# Mutating a minibinder against a CopG family transcriptional regulator

The target is a CopG family transcriptional regulator from Alphaproteobacteria, possibly a single domain of it.

Target sequence: MSRRPFAFALAGGFLALSSVAWAAEDNTITVYKSPWCGCCELWTEAVEAAGYKVAVHDMEDLSSIKAQAGIPDDMQACHTAVTGGDRKYIIEGHVPLEAVEKMLSERPDIRGIAVPGMPQGSLGMGDDPTAQYTVYTLGQNPADPPVPYLETGQ

Starting binder, 80 residues: PFEDLSVDELLSDSVTERAYAEAEQSPDNMVERYLAFKRLMAEVMSRPPEEKERFARNFVKFQKAMLRRYGGAFQAAMAQ

Computed backbone of the complex, before any changes:
């Protein structure tokens, strides 16, 4: 009986590499949102589809989370997210994946990034790549004014 | 009329499914249904947790469907 030994054994190193590739716990994004928020759920789903692990906390009142995150009144949006790992970043609102990936790649000295409100066409709000809006930084000092980080809609 | 919907009606899957289908046919129906959900949110906050969760699920499903179907027109209604 020649059960192909099948080299099913596969290169064992291949399996090891696969295991290492799947141990990206620093790839977790925690999302705080209202249970009533459809656009927040669409944003969350898009982030998960992009390969992030997502942990969702539904809360009827986000004011204490936003205050703890030091999010200025003019930067607030429907949901607040926090990245995992040893260096946590705040993601406030309908921030596009391009900006999330840019921030995580560059690891700037900021608290996070924000898209205030619910701009038409933003991620979770219609997903129009031509939509024009600004992603802002949230500085390490909460008193520092937000600074443009990325302009969308090339 | 959608403005006369109640929390109990929006907990029903069959009423909710018809409401979604009618909202997809007309922007005016979409706006009326969205406003009905928003109006009833305050009432549902006093309901048992299971009813709050079912209402939230139906409202979120509606919002997701309308964002897919109408995009900007629905976003304008949400901004009210």
């Amino acid at each position: 009986m020649s059960r192909r030994p099948f080299a099913f054994a596969l290169a064992g190193g291949f399996l090891a590499l696969s295991s290492v590739a799947w141990a990206a716990e620093d790839n977790t994004i925690t999302v705080y949102k209202s249970p009533w928020c459809g656009c927040c759920e669409l944003w969350t789903e898009a982030v998960e589809a992009a390969g992030y692990k997502v942990a969702v906390h539904d809360m009827e009142d986000l004011s204490s989370i936003k205050a703890q995150a030091g999010i200025p009144d003019d930067m607030q949006a429907c949901h607040t997210a926090v990245t995992g790992g040893d260096r946590k970043y705040i993601i406030e609102g309908h921030v596009p994946l391009e900006a999330v990936e840019k921030m995580l790649s560059e690891r700037p000295d900021i608290r996070g990034i924000a898209v205030p409100g619910m701009p038409q066409g933003s991620l979770g709000m219609g997903d129009d790549p031509t939509a024009q809006y600004t992603v802002y930084t949230l500085g390490q000092n909460p008193a520092d004014p937000p600074v443009p980080y990325l302009e969308t809609g090339q | 009329p959608f403005e006369d919907l109640s929390v109990d009606e929006l907990l029903s899957d069959s009423v909710t499914e018809r409401a979604y289908a009618e909202a997809e046919q007309s922007p005016d129906n979409m706006v009326e249904r969205y406003l009905a959900f928003k109006r009833l949110m305050a009432e549902v906050m006093s309901r048992p947790p299971e009813e709050k969760e079912r209402f939230a699920r139906n409202f979120v499903k509606f919002q997701k469907a309308m964002l897919r179907r109408y995009g900007g027109a629905f976003q304008a209604a949400m901004a009210q």

The target's site runs from a loop bearing Trp36, along a helix carrying Gly38, Cys39, Glu41, Leu42 and Glu45, to a loop with Met118, Gln120 and Met125. Below, target residues are marked as such, and all others belong to the binder. Every structure and binding outcome here is a computer prediction rather than a measurement.

## 1. Val44→Trp + Lys52→Glu

Val44 rests against target Trp36, while Lys52 grazes target Trp36 and Glu60. What do added bulk and a reversed charge do?

Prediction: The design ranks lower than the start, which remains the running best. Trp44 hardly reaches target Trp36. Glu52 does lie against that ring, but nearby target Glu60 may repel it.

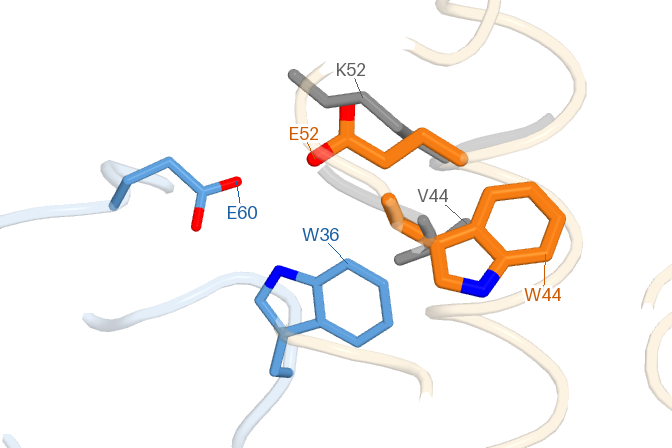
Lys52→Glu and Val44→Trp near target Trp36 and Glu60, with old side chains gray, new ones orange and target residues blue. In every panel, a dashed line is a polar contact in that particular model; the text follows the consensus of the predictions, so the two can differ.

## 2. Ala56→Trp + Gln63→Tyr

In binder helix 4, Ala56 touches target Trp36, and Gln63 hydrogen-bonds to the backbone of target Trp36 and Gly38. How do aromatic replacements fare?

Prediction: This design scores far below the running best and is dropped. No reliable pose emerges, so crowding and lost hydrogen bonds are only possible explanations.

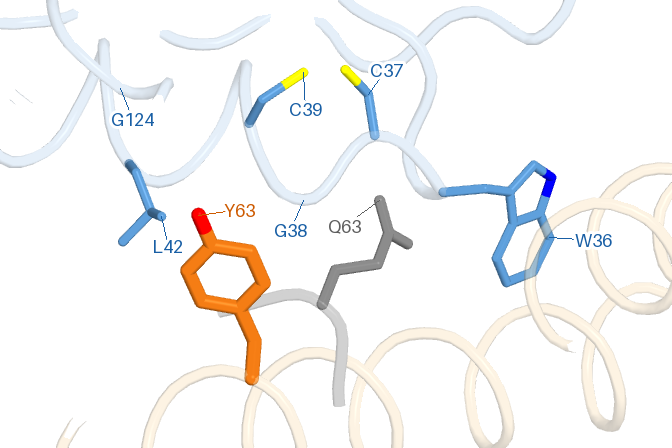
Gln63→Tyr beside target Trp36, Gly38 and Cys39.

## 3. Val60→Ile + Leu67→Phe

Val60 meets target Trp36, Gly38 and Glu41, and Leu67 meets target Cys39, Leu42 and Met125. What if both grow?

Prediction: The predicted effect is negative, and neither is kept. Phe67 retains its partners, but Ile60 trades target Gly38 for target Cys37. Phe59 gains target Trp36 while Lys64 loses its salt bridge to target Glu41, suggesting that extra bulk shifts the binder helix.

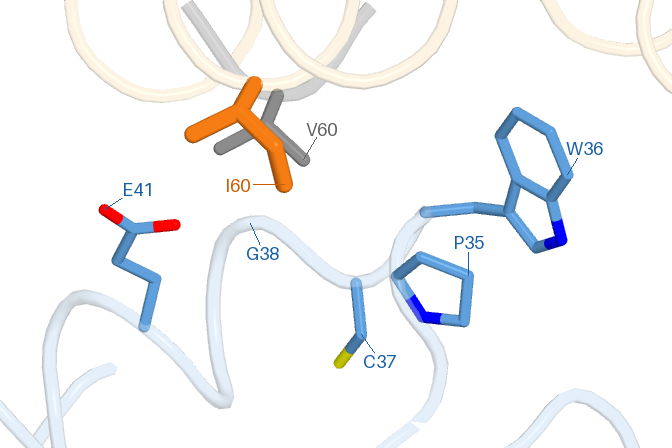
Val60→Ile among target Trp36, Cys37, Gly38 and Glu41.

## 4. Lys64→Phe

Lys64 lies across target Gly38 and Leu42 and forms salt bridges with target Glu41 and Glu45. What happens with an uncharged ring here?

Prediction: The design is predicted to bind much more weakly and is discarded. Its placement is uncertain, but phenylalanine's inability to pair with the target's glutamates is a likely cause.

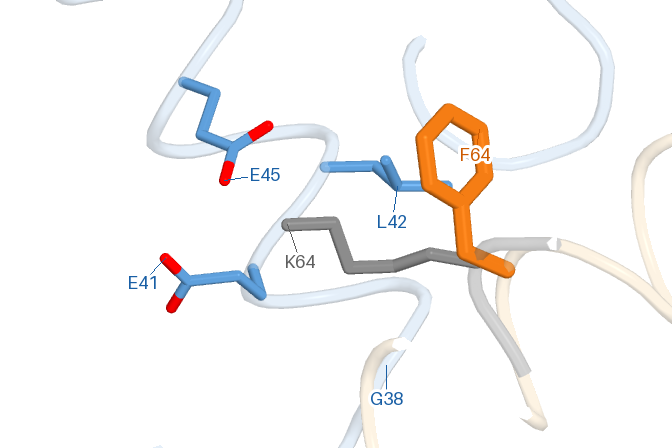
Lys64→Phe facing target Gly38, Glu41, Leu42 and Glu45.

## 5. Gly72→Asp

Gly72, in binder helix 5, only brushes target Gln120. What does adding a side chain do?

Prediction: The ranking is about the same, so glycine stays. Asp72 touches and hydrogen-bonds to target Gln120, a gain perhaps offset by the cost of displacing water.

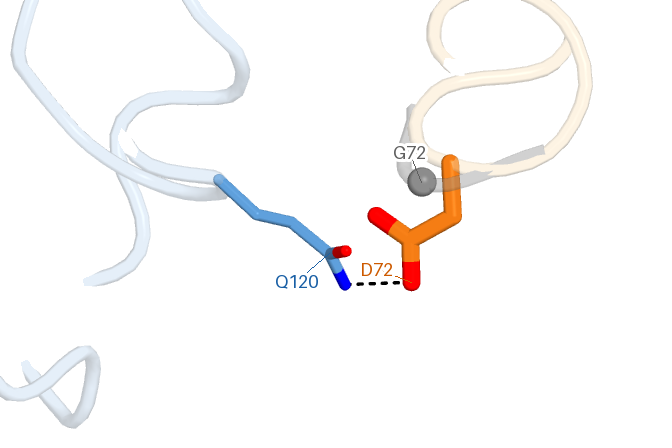
Gly72→Asp next to target Gln120.

## 6. Met41→Gln

Met41, in binder helix 3, leans on target Trp36. How does a polar side chain of similar length fare?

Prediction: The design ranks higher and becomes the running best. Gln41 still touches target Trp36, so the contacts leave the gain unexplained. An amide may suit a partly exposed position.

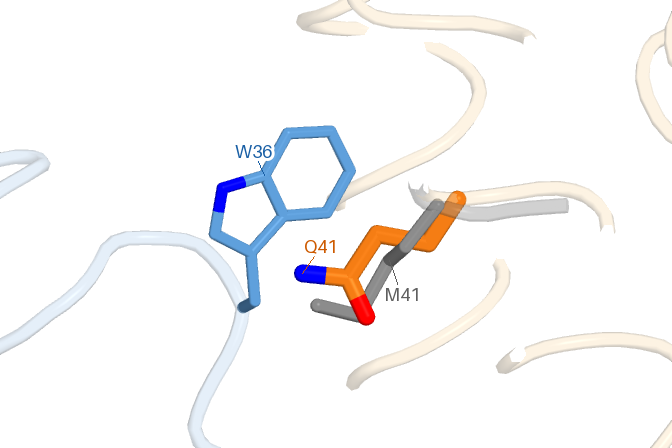
Met41→Gln beside target Trp36.

## 7. Ala56→Tyr + Leu67→Phe

Ala56 borders target Trp36, and Leu67 faces target Cys39 and Leu42. What follows when both become aromatic?

Prediction: The pair is predicted to destabilize the complex greatly and is set aside. Tyr56 touches target Pro35 and Trp36 and hydrogen-bonds to target Glu60, while Phe67 keeps its partners. Lys64 leaves target Gly38, hinting that the rings disturb how helix 4 sits.

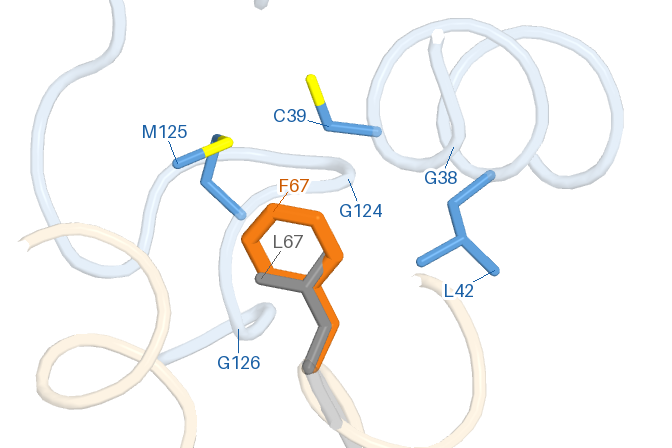
Leu67→Phe among target Cys39, Leu42 and Met125.

## 8. Arg33→Ala + Ala79→Gln

Neither Arg33 in binder helix 3 nor Ala79 in helix 5 consistently touches the target. What comes of changing them?

Prediction: This design scores above the running best and replaces it, carrying Gln41 along. Ala33 still makes no lasting contact and Gln79 just grazes target Met118. The contacts explain little, and neither mutation can be credited alone.

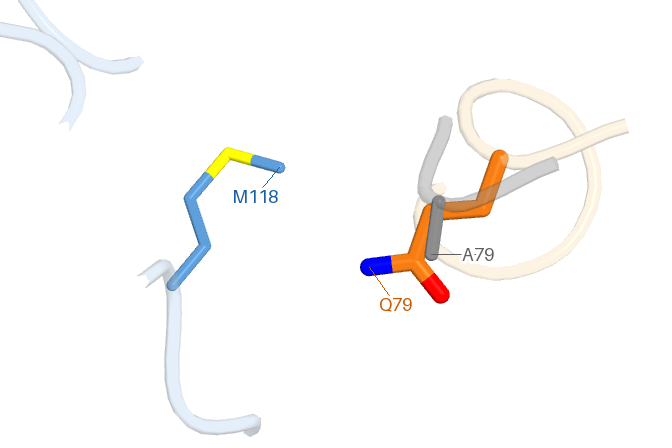
Ala79→Gln near target Met118.

## 9. Val60→Gln + Gln63→Thr

Val60 sits against target Trp36, Gly38 and Glu41, and Gln63 bonds to the target backbone there. What if the first turns polar and the second shortens?

Prediction: The predicted effect is strongly negative, and both are dropped. No dependable pose results. Threonine may be too short to reach the backbone, and glutamine may fit valine's space poorly.

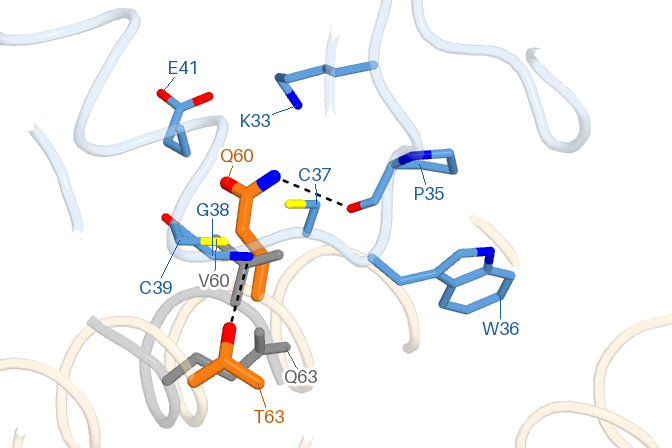
Val60→Gln and Gln63→Thr around target Trp36, Gly38 and Glu41.

## 10. Gln25→Ala + Gln75→Asn

Gln25 has no regular target partner. In the running best, Gln75 hydrogen-bonds to the backbone of target Met118 and touches target Gln120 and Met125. What does shortening both do?

Prediction: The design scores about level with the running best, which stands. Ala25 gains no partner. Asn75 loses target Gln120 but keeps the hydrogen bond and target Met125, which may suffice.

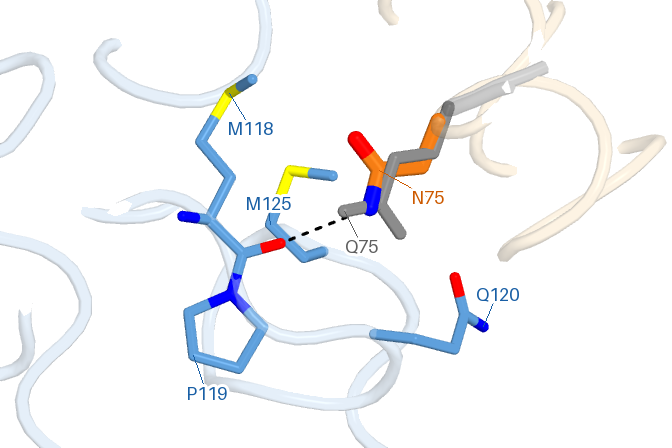
Gln75→Asn beside target Met118, Gln120 and Met125.

## 11. Lys52→Trp + Gln75→Ile

Lys52 skims target Trp36, and Gln75 bonds to the backbone of target Met118. How do hydrophobic replacements fare?

Prediction: This design is predicted to bind more weakly and is not kept. Trp52 settles against target Pro35 and Trp36, but Ile75 gives up the hydrogen bond. Packing also lapses between Lys64 and target Glu41, and between Leu67 and target Leu42. These losses may outweigh the gain.

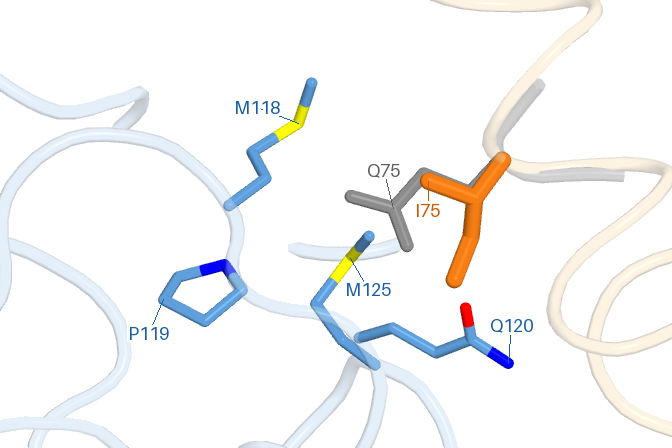
Gln75→Ile facing target Met118, Gln120 and Met125.

## 12. Tyr70→His + Gln75→Asn

Tyr70, in binder helix 4, makes no lasting target contact, while Gln75 meets the target's Met118 loop. What is their combined effect?

Prediction: The predicted effect is roughly neutral, and the running best stays. His70 also lacks a partner, and Asn75 preserves the backbone bond, so the interface probably changes little.

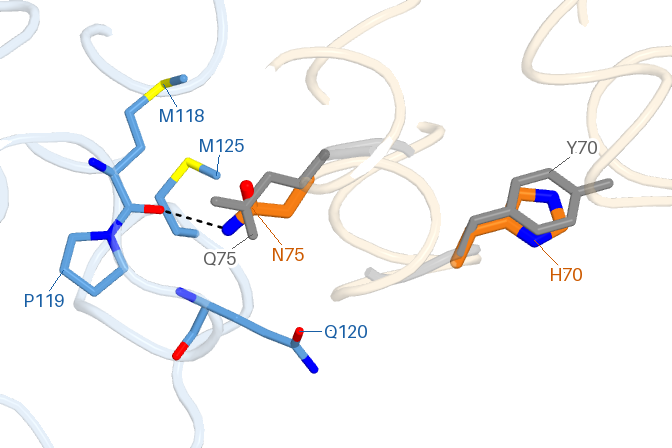
Gln75→Asn and Tyr70→His with target Met118, Gln120 and Met125.

## 13. Gln41→Ile + Lys64→Leu

Gln41 touches target Trp36, and Lys64 pairs with target Glu41 and Glu45. What if both become nonpolar?

Prediction: The design ranks far lower and is discarded. Ile41 still meets target Trp36, but Leu64 forms no salt bridges. Val60 also leaves target Trp36, and Leu67 leaves target Cys39 and Leu42. The lost charge probably contributes, though Ile41 may share responsibility.

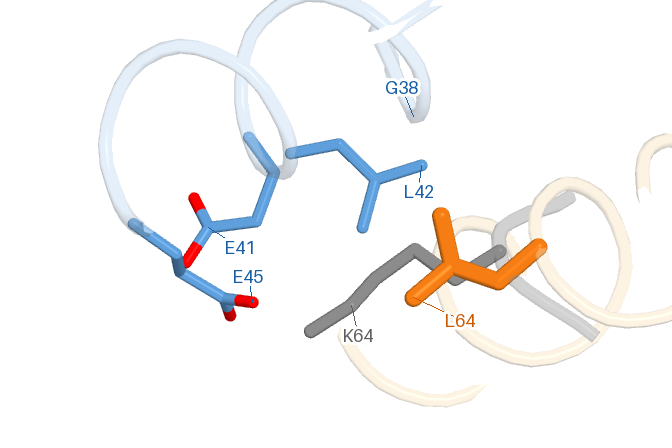
Lys64→Leu opposite target Gly38, Glu41, Leu42 and Glu45.

## 14. Ser14→Asp + Gln75→Asn

Ser14, in binder helix 2, lies outside the interface, and Gln75 touches target Gln120 and Met125. What do an added acid and a shorter amide bring?

Prediction: Predicted binding is essentially unchanged, and neither is carried forward. Asp14 stays outside the interface. Asn75 bonds to target Met118 and loses target Gln120, while Met78 picks up target Met125, apparently a minor exchange.

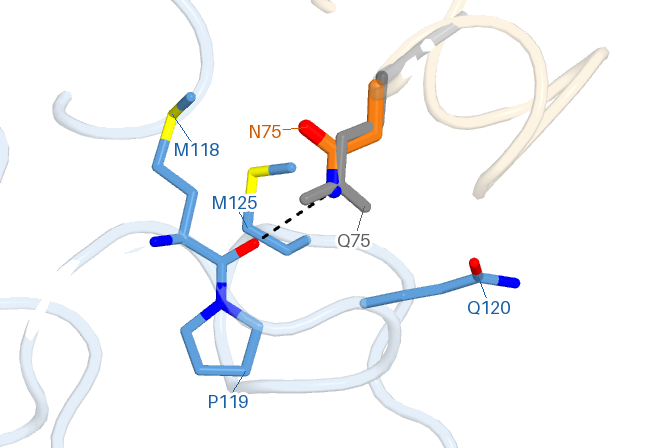
Gln75→Asn near target Met118, Pro119, Gln120 and Met125.

## 15. Lys64→Val

Lys64 reaches over target Gly38 and Leu42 to target Glu41 and Glu45. How does a short, branched residue compare?

Prediction: Valine scores below the running best, so lysine stays. Val64 touches target Glu41 and Leu42 without salt bridges. Every design with a nonpolar residue here ranks lower, whatever its size, which points to the lost charge.

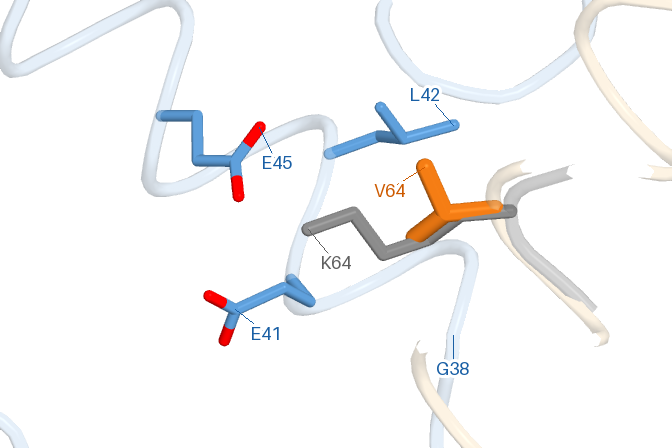
Lys64→Val beside target Gly38, Glu41, Leu42 and Glu45.

## 16. Gln75→Asn

Gln75 engages target Met118, Gln120 and Met125. What does asparagine do alone?

Prediction: The design ranks about equal, and glutamine is retained. Asn75 keeps only target Met125, without the backbone hydrogen bond, so that bond seems dispensable and may not explain design 11.

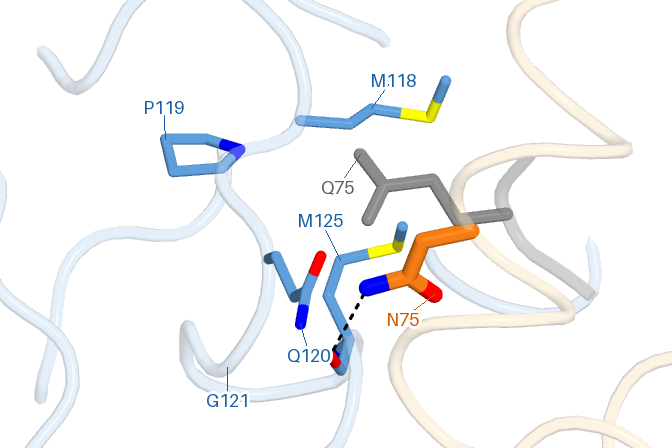
Gln75→Asn with target Met118, Gln120, Gly121 and Met125.

## 17. Met45→Phe + Lys52→Trp

Met45 lies against target Trp36, which Lys52 only brushes. What happens with aromatic rings at both?

Prediction: The pair is predicted to destabilize the complex and is dropped. Phe45 and now Phe59 meet target Trp36, Trp52 scarcely reaches it, and Gln75 gains a bond to the backbone of target Gln120. These contacts do not explain the decline.

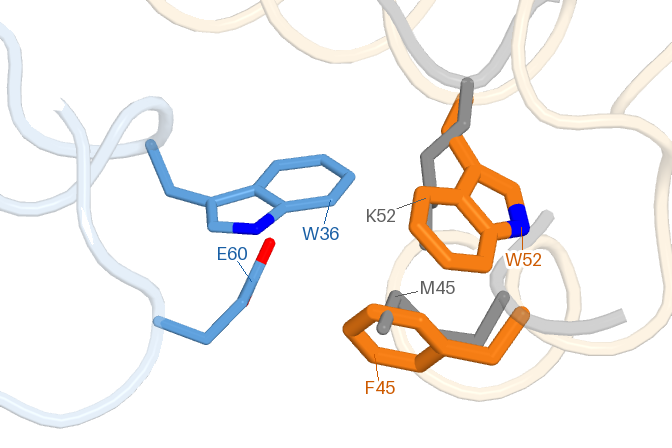
Met45→Phe and Lys52→Trp near target Trp36 and Glu60.

## The resulting binder and what the target wants

Design 8 is the best overall, carrying Arg33→Ala + Met41→Gln + Ala79→Gln. It ranks higher than the start, and its interface is predicted with confidence.

Final sequence: PFEDLSVDELLSDSVTERAYAEAEQSPDNMVEAYLAFKRLQAEVMSRPPEEKERFARNFVKFQKAMLRRYGGAFQAAMQQ

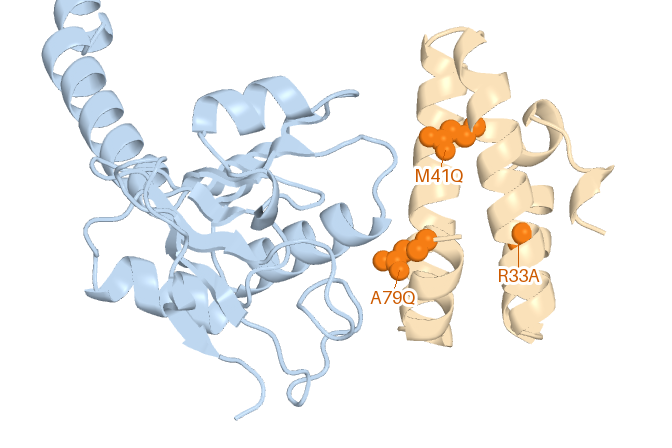
The whole final complex, with the target pale blue, the binder pale orange and side chains that differ from the start as orange spheres.

The predictions favor surrounding target Trp36 with Gln41, Val44, Met45, Phe55, a small Ala56 and a compact Val60. Glutamine at 41 is the only gain traced to a single mutation, while Ala33 and Gln79 are favored as a pair.

Along binder helix 4, they favor Gln63 for hydrogen bonds to the target backbone, an aliphatic Leu67 against target Cys39 and Leu42, and a positively charged Lys64 for target Glu41 and Glu45. The case for Lys64 is firmest, because the others change only in pairs. At position 75, either glutamine or asparagine suits the target's Met118 loop.

The predictions argue against nonpolar residues at 64 and against combinations that add bulk around target Trp36 or along helix 4, even when these create new contacts.